# Design review: an antibody Fv against TusB

The binder covered a largely polar surface of TusB from Buchnera aphidicola subsp. Baizongia pistaciae, formed mostly by loops and adjoining helices. All structures and binding outcomes described here were computed, not measured.

Target sequence: MLHILMRSPFETNMVLLMNMLESVDDILMLQNSVVLALKNNVFLNKILSYSVSMYALKQDLCARGILDNISPNVNVIGYNRFVDLTVKHKQQMSW

Starting design: VH: QVQLVQSGAEVKKPGASVKVSCKASGYSFTLSSTHWVRQAPGQGLEWMGRIFLFDGITKYAPRLQDRVTMTRDTSTSTVYMELSSLRSEDTAVYYCARHLIINGIKYYYWGQGTTVTVSS VL: DVVMTQSPLSLPVTLGQPASISCKSSQSFQLSNNYTYVNWFQQRPGQSPRRLIYEGRPDGSGVPDRFSGSGSGTDFTLKISRVEAEDVGVYYCMQLVRSPYTFGQGTRLEIK

This is the structural model for those sequences.
Amino acid sequence: MLHILMRSPFETNMVLLMNMLESVDDILMLQNSVVLALKNNVFLNKILSYSVSMYALKQDLCARGILDNISPNVNVIGYNRFVDLTVKHKQQMSW
Amino acid sequence: QVQLVQSGAEVKKPGASVKVSCKASGYSFTLSSTHWVRQAPGQGLEWMGRIFLFDGITKYAPRLQDRVTMTRDTSTSTVYMELSSLRSEDTAVYYCARHLIINGIKYYYWGQGTTVTVSS
Amino acid sequence: DVVMTQSPLSLPVTLGQPASISCKSSQSFQLSNNYTYVNWFQQRPGQSPRRLIYEGRPDGSGVPDRFSGSGSGTDFTLKISRVEAEDVGVYYCMQLVRSPYTFGQGTRLEIK
Repeated sequence: MLHILMRSPFETNMVLLMNMLESVDDILMLQNSVVLALKNNVFLNKILSYSVSMYALKQDLCARGILDNISPNVNVIGYNRFVDLTVKHKQQMSW
Repeated sequence: QVQLVQSGAEVKKPGASVKVSCKASGYSFTLSSTHWVRQAPGQGLEWMGRIFLFDGITKYAPRLQDRVTMTRDTSTSTVYMELSSLRSEDTAVYYCARHLIINGIKYYYWGQGTTVTVSS
Repeated sequence: DVVMTQSPLSLPVTLGQPASISCKSSQSFQLSNNYTYVNWFQQRPGQSPRRLIYEGRPDGSGVPDRFSGSGSGTDFTLKISRVEAEDVGVYYCMQLVRSPYTFGQGTRLEIK
């Protein structure tokens, strides 16, 4: 399943998200959710322990001025890779 | 370098419990999860369960959930698997395997295995 | 539970020749046909298992490029482009899509 995050972690049911994660799932961070990708973020470290691949849209990181502070364990992607993720997964959930 | 070192072989009687340890070294302990997999003599692999090392949440194979407990000690970077009410069918090599992401790449490392023999 | 069925169970191969191992799942994973979610493990005699392939990609631990994985739906394949002596062992497929996670029964690869 592809989990698409758009809102701040403080506006998102992170507990429910974590309970739904399976090893094959991917997390895509868009808009305000890209703050999850910051180094030493506690939610980021919890998700990484699940061995779920995390992706953040470069344009959203740049718009918020945080690109240089992103964890090396988050994949920074453009629109082409964003489309590839949506093709990879037949089931998607927005948060 | 990531390494997993398991505790030594054990001989147990039916009805006893066994607790196997798995010490991790290398990358950050809590940014990973540990699977436990067993292999009976001459048999294939059986997944027993998984523990997420950040928060200690566990998921067990339904056939074992009443008898298996997985815990971790972050201060010693060690994961434990305890199996209770042992039967002869539990005779196997028990493996821990660490699943983690480093720089966006997935790794799956295995311990050396722990032989548990259940005999009367 | 998802049943993973491997074939062949025993695979004698001549050194330097290609080898192919099949794995079938009892349920179709609800994933794109262009992506594979089956993991492949190698267990050499007397050793712990080692992951070779995940999601059609090599494991981060350094896997020779002669190993590749493909497939979709219910049918998955591990290929070895040129078998070497060190490739002797048992190969397992595993699904990590739906708990409980399950392995195939194994394929024993031997050199003729």

Binder residues carry H: for the heavy chain or L: for the light chain, and unprefixed residues belong to TusB. Numbering is sequential along each chain. Each step was made from, and compared with, the baseline, the best design up to that point.

## 1. L:S32V

Following L:S32V in CDR-L1, the binder was predicted to bind about as tightly as the baseline. Serine had rested against K88 and made a backbone hydrogen bond with it, whereas valine leaned on V87. L:Y37 picked up a bond to the K88 backbone and L:Q30 lost its bond to Q91, so the changes may have cancelled. Serine stayed.

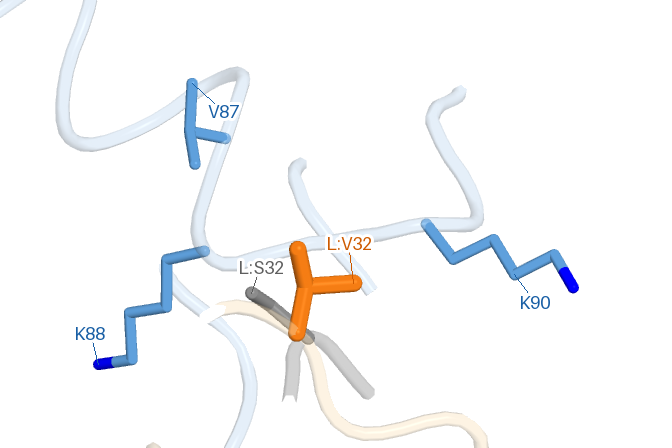
L:S32V near V87, K88 and K90, with the old side chain gray, the new one orange and target residues blue. Here and below, any dashes link polar atoms that lie close in one sampled model; the text follows the consensus of the predictions, so the two can differ.

## 2. H:F54Y/L:Y35E

The predicted consequence of H:F54Y/L:Y35E for complex formation was a large loss. H:F54 in CDR-H2 had lain against V42, N45 and K46, and L:Y35 in CDR-L1 against K88. The variant could not be placed reliably on TusB. A poorly accommodated hydroxyl or a missing aromatic ring could be responsible, but neither was tested alone. Both mutations were dropped.

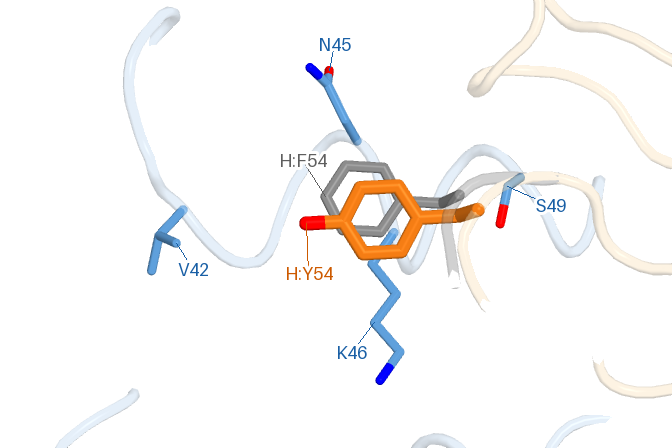
H:F54Y with target residues V42, N45, K46 and S49.

## 3. H:F52W

As a result of H:F52W in CDR-H2, predicted affinity decreased sharply. Phenylalanine had packed against Y50, and with tryptophan no dependable binding arrangement emerged. The larger ring probably lacked room, and it was not kept.

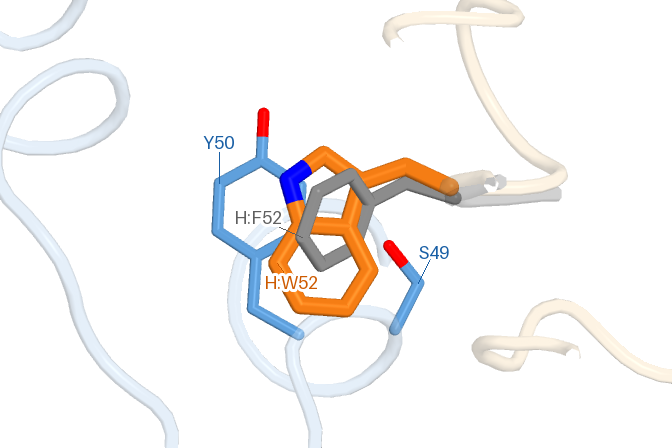
H:F52W beside target residues S49 and Y50.

## 4. H:D55E/H:H99T

All told, the H:D55E/H:H99T variant was predicted to bind more strongly. Glutamate in CDR-H2 preserved the packing and salt bridge with K46. In CDR-H3, threonine kept the backbone hydrogen bond to S51 and replaced histidine's packing with a side-chain hydrogen bond, a natural pairing of small hydroxyl residues. Nearby, H:I101 shifted from V52 to L48 and N73, and H:G104 bonded to the P72 backbone, although L:S32 lost its bond to K88. The pair entered the baseline.

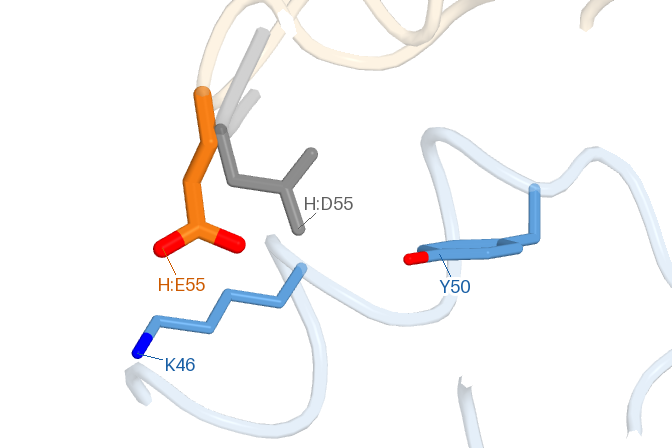
H:D55E with target residues K46 and Y50.

## 5. H:F52A/L:T36Y

Put simply, H:F52A/L:T36Y made the modelled binder stick slightly more tightly. Alanine still touched Y50 and also met S49, while H:R50 switched from bonding with the Y50 backbone to packing against that residue. H:K59 gained a salt bridge with E22. In CDR-L1, where threonine had made no lasting contact, tyrosine took over the K88 packing from L:S32 and L:Y35. Both mutations were carried forward, their separate contributions unknown.

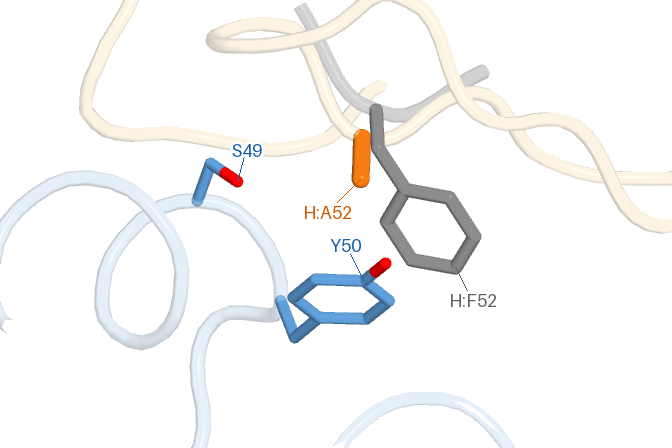
H:F52A beside target residues S49 and Y50.

## 6. H:T99N/L:E55Y

H:T99N/L:E55Y pushed predicted binding essentially nowhere. Asparagine retained the backbone bond to S51 but traded the side-chain bond for packing. In CDR-L2, tyrosine removed both a salt bridge with K88 and an unfavorable approach to the negatively charged D26. It instead bonded to the S23 and V24 backbone and lay against V24 and K88. Gains and losses may have balanced, and the baseline stood.

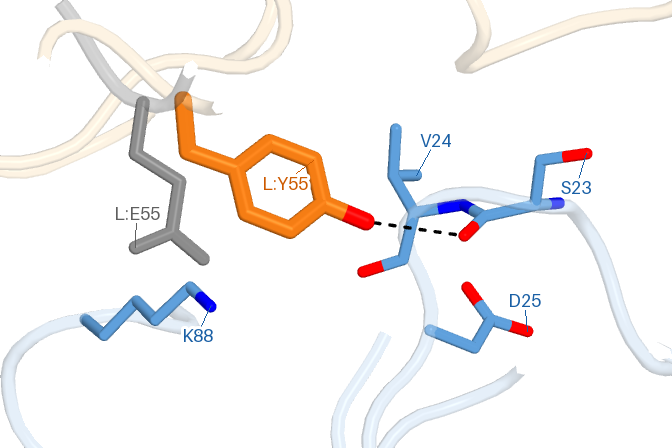
L:E55Y among target residues S23, V24, D25 and K88.

## 7. H:S33T/L:L31Q

Following H:S33T/L:L31Q, the binder was expected to bind more tightly. Threonine in CDR-H1 kept the backbone pairing with S49, added a side-chain bond to that backbone, and reached S51 through its own main chain. In CDR-L1, leucine had only grazed Q91, whereas glutamine hydrogen-bonded to the K90 backbone. Each mutation supplied a partner for target backbone, so either could have helped. Both joined the baseline.

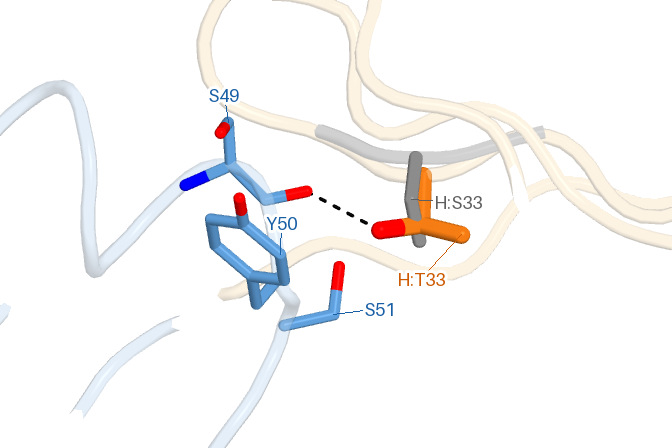
H:S33T with target residues S49, Y50 and S51.

## 8. L:Y36S/L:Y37Q

For computed complex formation, L:Y36S/L:Y37Q in CDR-L1 made no real difference. Serine gave up the packing on K88. Glutamine kept tyrosine's V24 contact and H89 hydrogen bond, but lost the H89 packing and the bond to the K88 backbone. New contacts from L:Q30 to K90 and Q91 may have compensated. The tyrosines were retained.

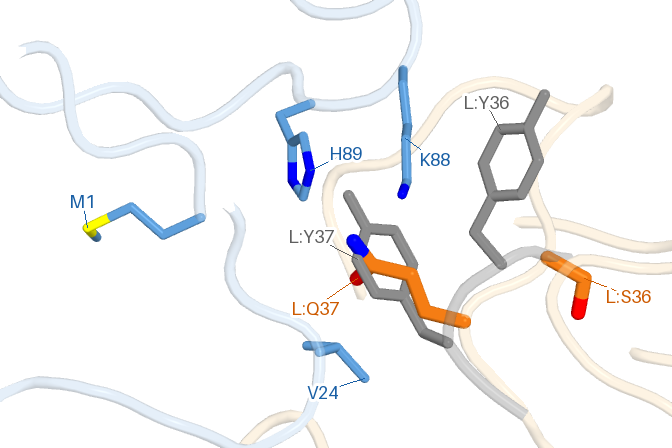
L:Y36S/L:Y37Q with target residues M1, V24, K88 and H89.

## 9. H:K106Y

As a result of H:K106Y in CDR-H3, modelled affinity decreased slightly. Lysine had bonded to the backbone at S23 and S51. Tyrosine bonded at L48 and V52 instead and rested on S51 and V52. H:T33 and H:T99 lost their backbone bonds to S49 and S51, respectively, suggesting that the ring disturbed the fit along this stretch. Lysine stayed.

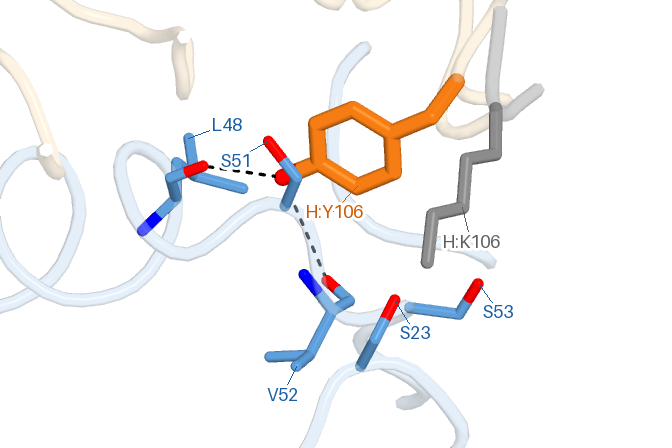
H:K106Y with target residues S23, L48, S51, V52 and S53.

## 10. H:E55D

All told, the H:E55D variant was predicted to bind much like the baseline. Either acid packed against K46 and formed the salt bridge, so side-chain length seemed unimportant. This reversal pointed to H:H99T as the likelier source of the gain in step 4, though the background had since changed. Glutamate remained.

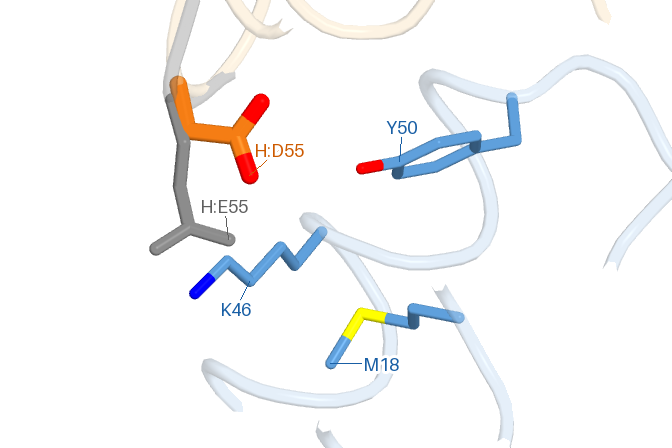
H:E55D with target residues M18, K46 and Y50.

## 11. H:S32L/L:Y36D

Put simply, H:S32L/L:Y36D made the modelled binder stick far less tightly. Serine in CDR-H1 had brushed L48, S49 and S51, while leucine only skimmed S49. Around it, H:L31 lost N45, H:T33 its backbone bond to S51, and H:R50 its packing on Y50. Aspartate gave up tyrosine's contact with K88. Since losing that contact had been tolerated in step 8, leucine's bulk or aspartate's charge seemed the likelier cause. Neither mutation was kept.

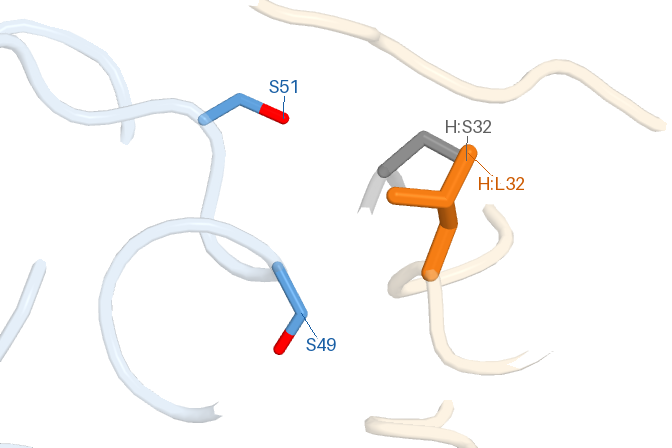
H:S32L near target residues S49 and S51.

## 12. H:T33F

H:T33F pushed predicted binding steeply downward. Threonine had hydrogen-bonded with S49 and S51, and the variant yielded no trustworthy complex. Phenylalanine lacks the hydroxyl and probably overfilled a site that had accepted serine and threonine. The baseline was unchanged.

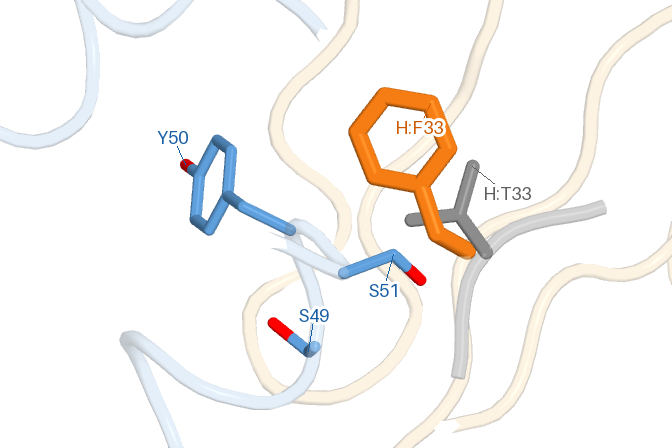
H:T33F with target residues S49, Y50 and S51.

## 13. L:S32G

Following L:S32G, the binder was predicted to bind slightly more tightly. Serine by then made only glancing contact with V87 and K90, and glycine restored the backbone bond to K88. L:Q30 engaged the K90 backbone and Q91, and L:Y35 met V87, although L:Y36 left K88. Glycine's flexibility may have let CDR-L1 settle in a way less accessible to serine or valine. The mutation was kept.

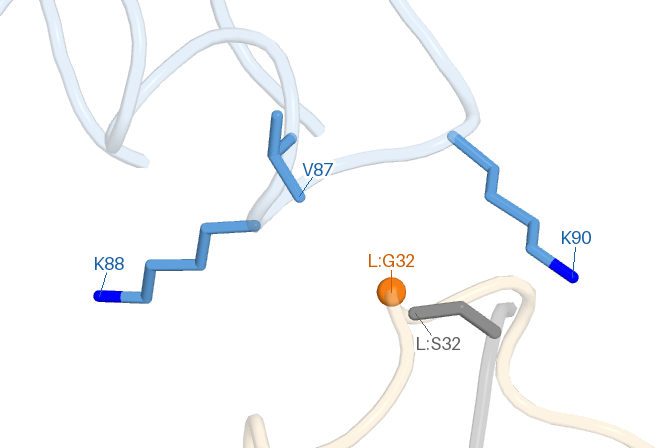
L:S32G near target residues V87, K88 and K90.

## 14. H:L31Q

The computed effect of H:L31Q on complex formation was negligible. This CDR-H1 position exchanged leucine's packing against N45 for a hydrogen bond to the same residue, apparently an even trade. Leucine stayed.

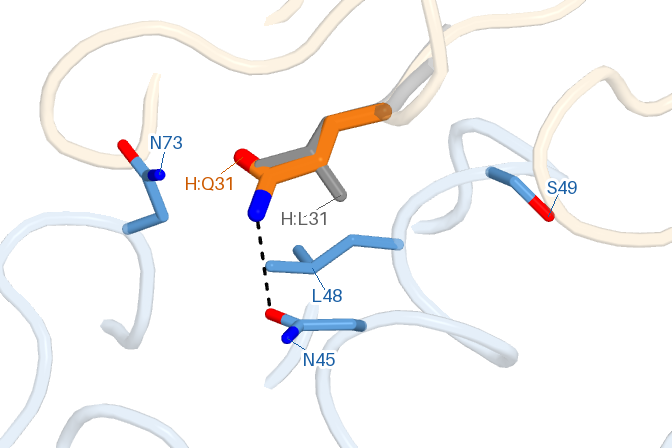
H:L31Q with target residues N45, L48, S49 and N73.

## The final design and what TusB wants

The best design came from step 13 and was predicted to bind far more strongly than the start. It carried H:S33T/H:F52A/H:D55E/H:H99T and L:L31Q/L:S32G/L:T36Y.

Final design: VH: QVQLVQSGAEVKKPGASVKVSCKASGYSFTLSTTHWVRQAPGQGLEWMGRIALFEGITKYAPRLQDRVTMTRDTSTSTVYMELSSLRSEDTAVYYCARTLIINGIKYYYWGQGTTVTVSS VL: DVVMTQSPLSLPVTLGQPASISCKSSQSFQQGNNYYYVNWFQQRPGQSPRRLIYEGRPDGSGVPDRFSGSGSGTDFTLKISRVEAEDVGVYYCMQLVRSPYTFGQGTRLEIK

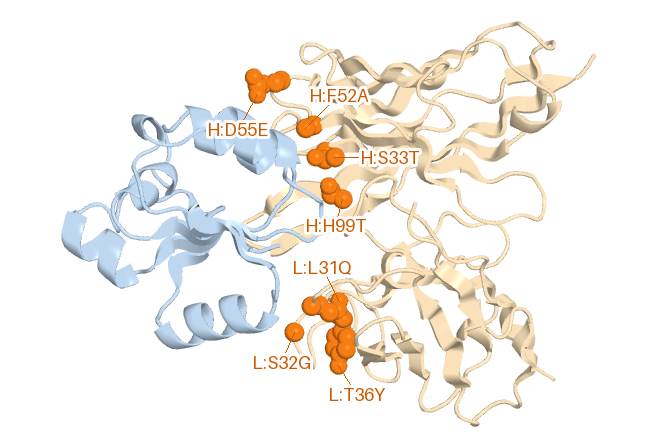
The final complex, with TusB pale blue, the binder pale orange and side chains that differ from the start as orange spheres.

The predictions favored small residues that hydrogen-bonded closely with the S49 to S51 stretch, notably threonine at H:33 and H:99, supported by lysine at H:106. Beside them, H:F54 covered N45 and K46, either acid at H:55 paired with K46, and H:K59 paired with E22. On the light chain, they favored glycine at L:32 within a loop bonded to the K88 and K90 backbone, while CDR-L3 held E22 to V24. H:31, L:37 and L:55 tolerated the alternatives tried.

The predictions argued most clearly against added bulk near S49 to S51, as with tryptophan at H:52, phenylalanine at H:33 and, mildly, tyrosine at H:106. They also strongly disfavored H:F54Y/L:Y35E and H:S32L/L:Y36D, although those mutations were judged only as pairs.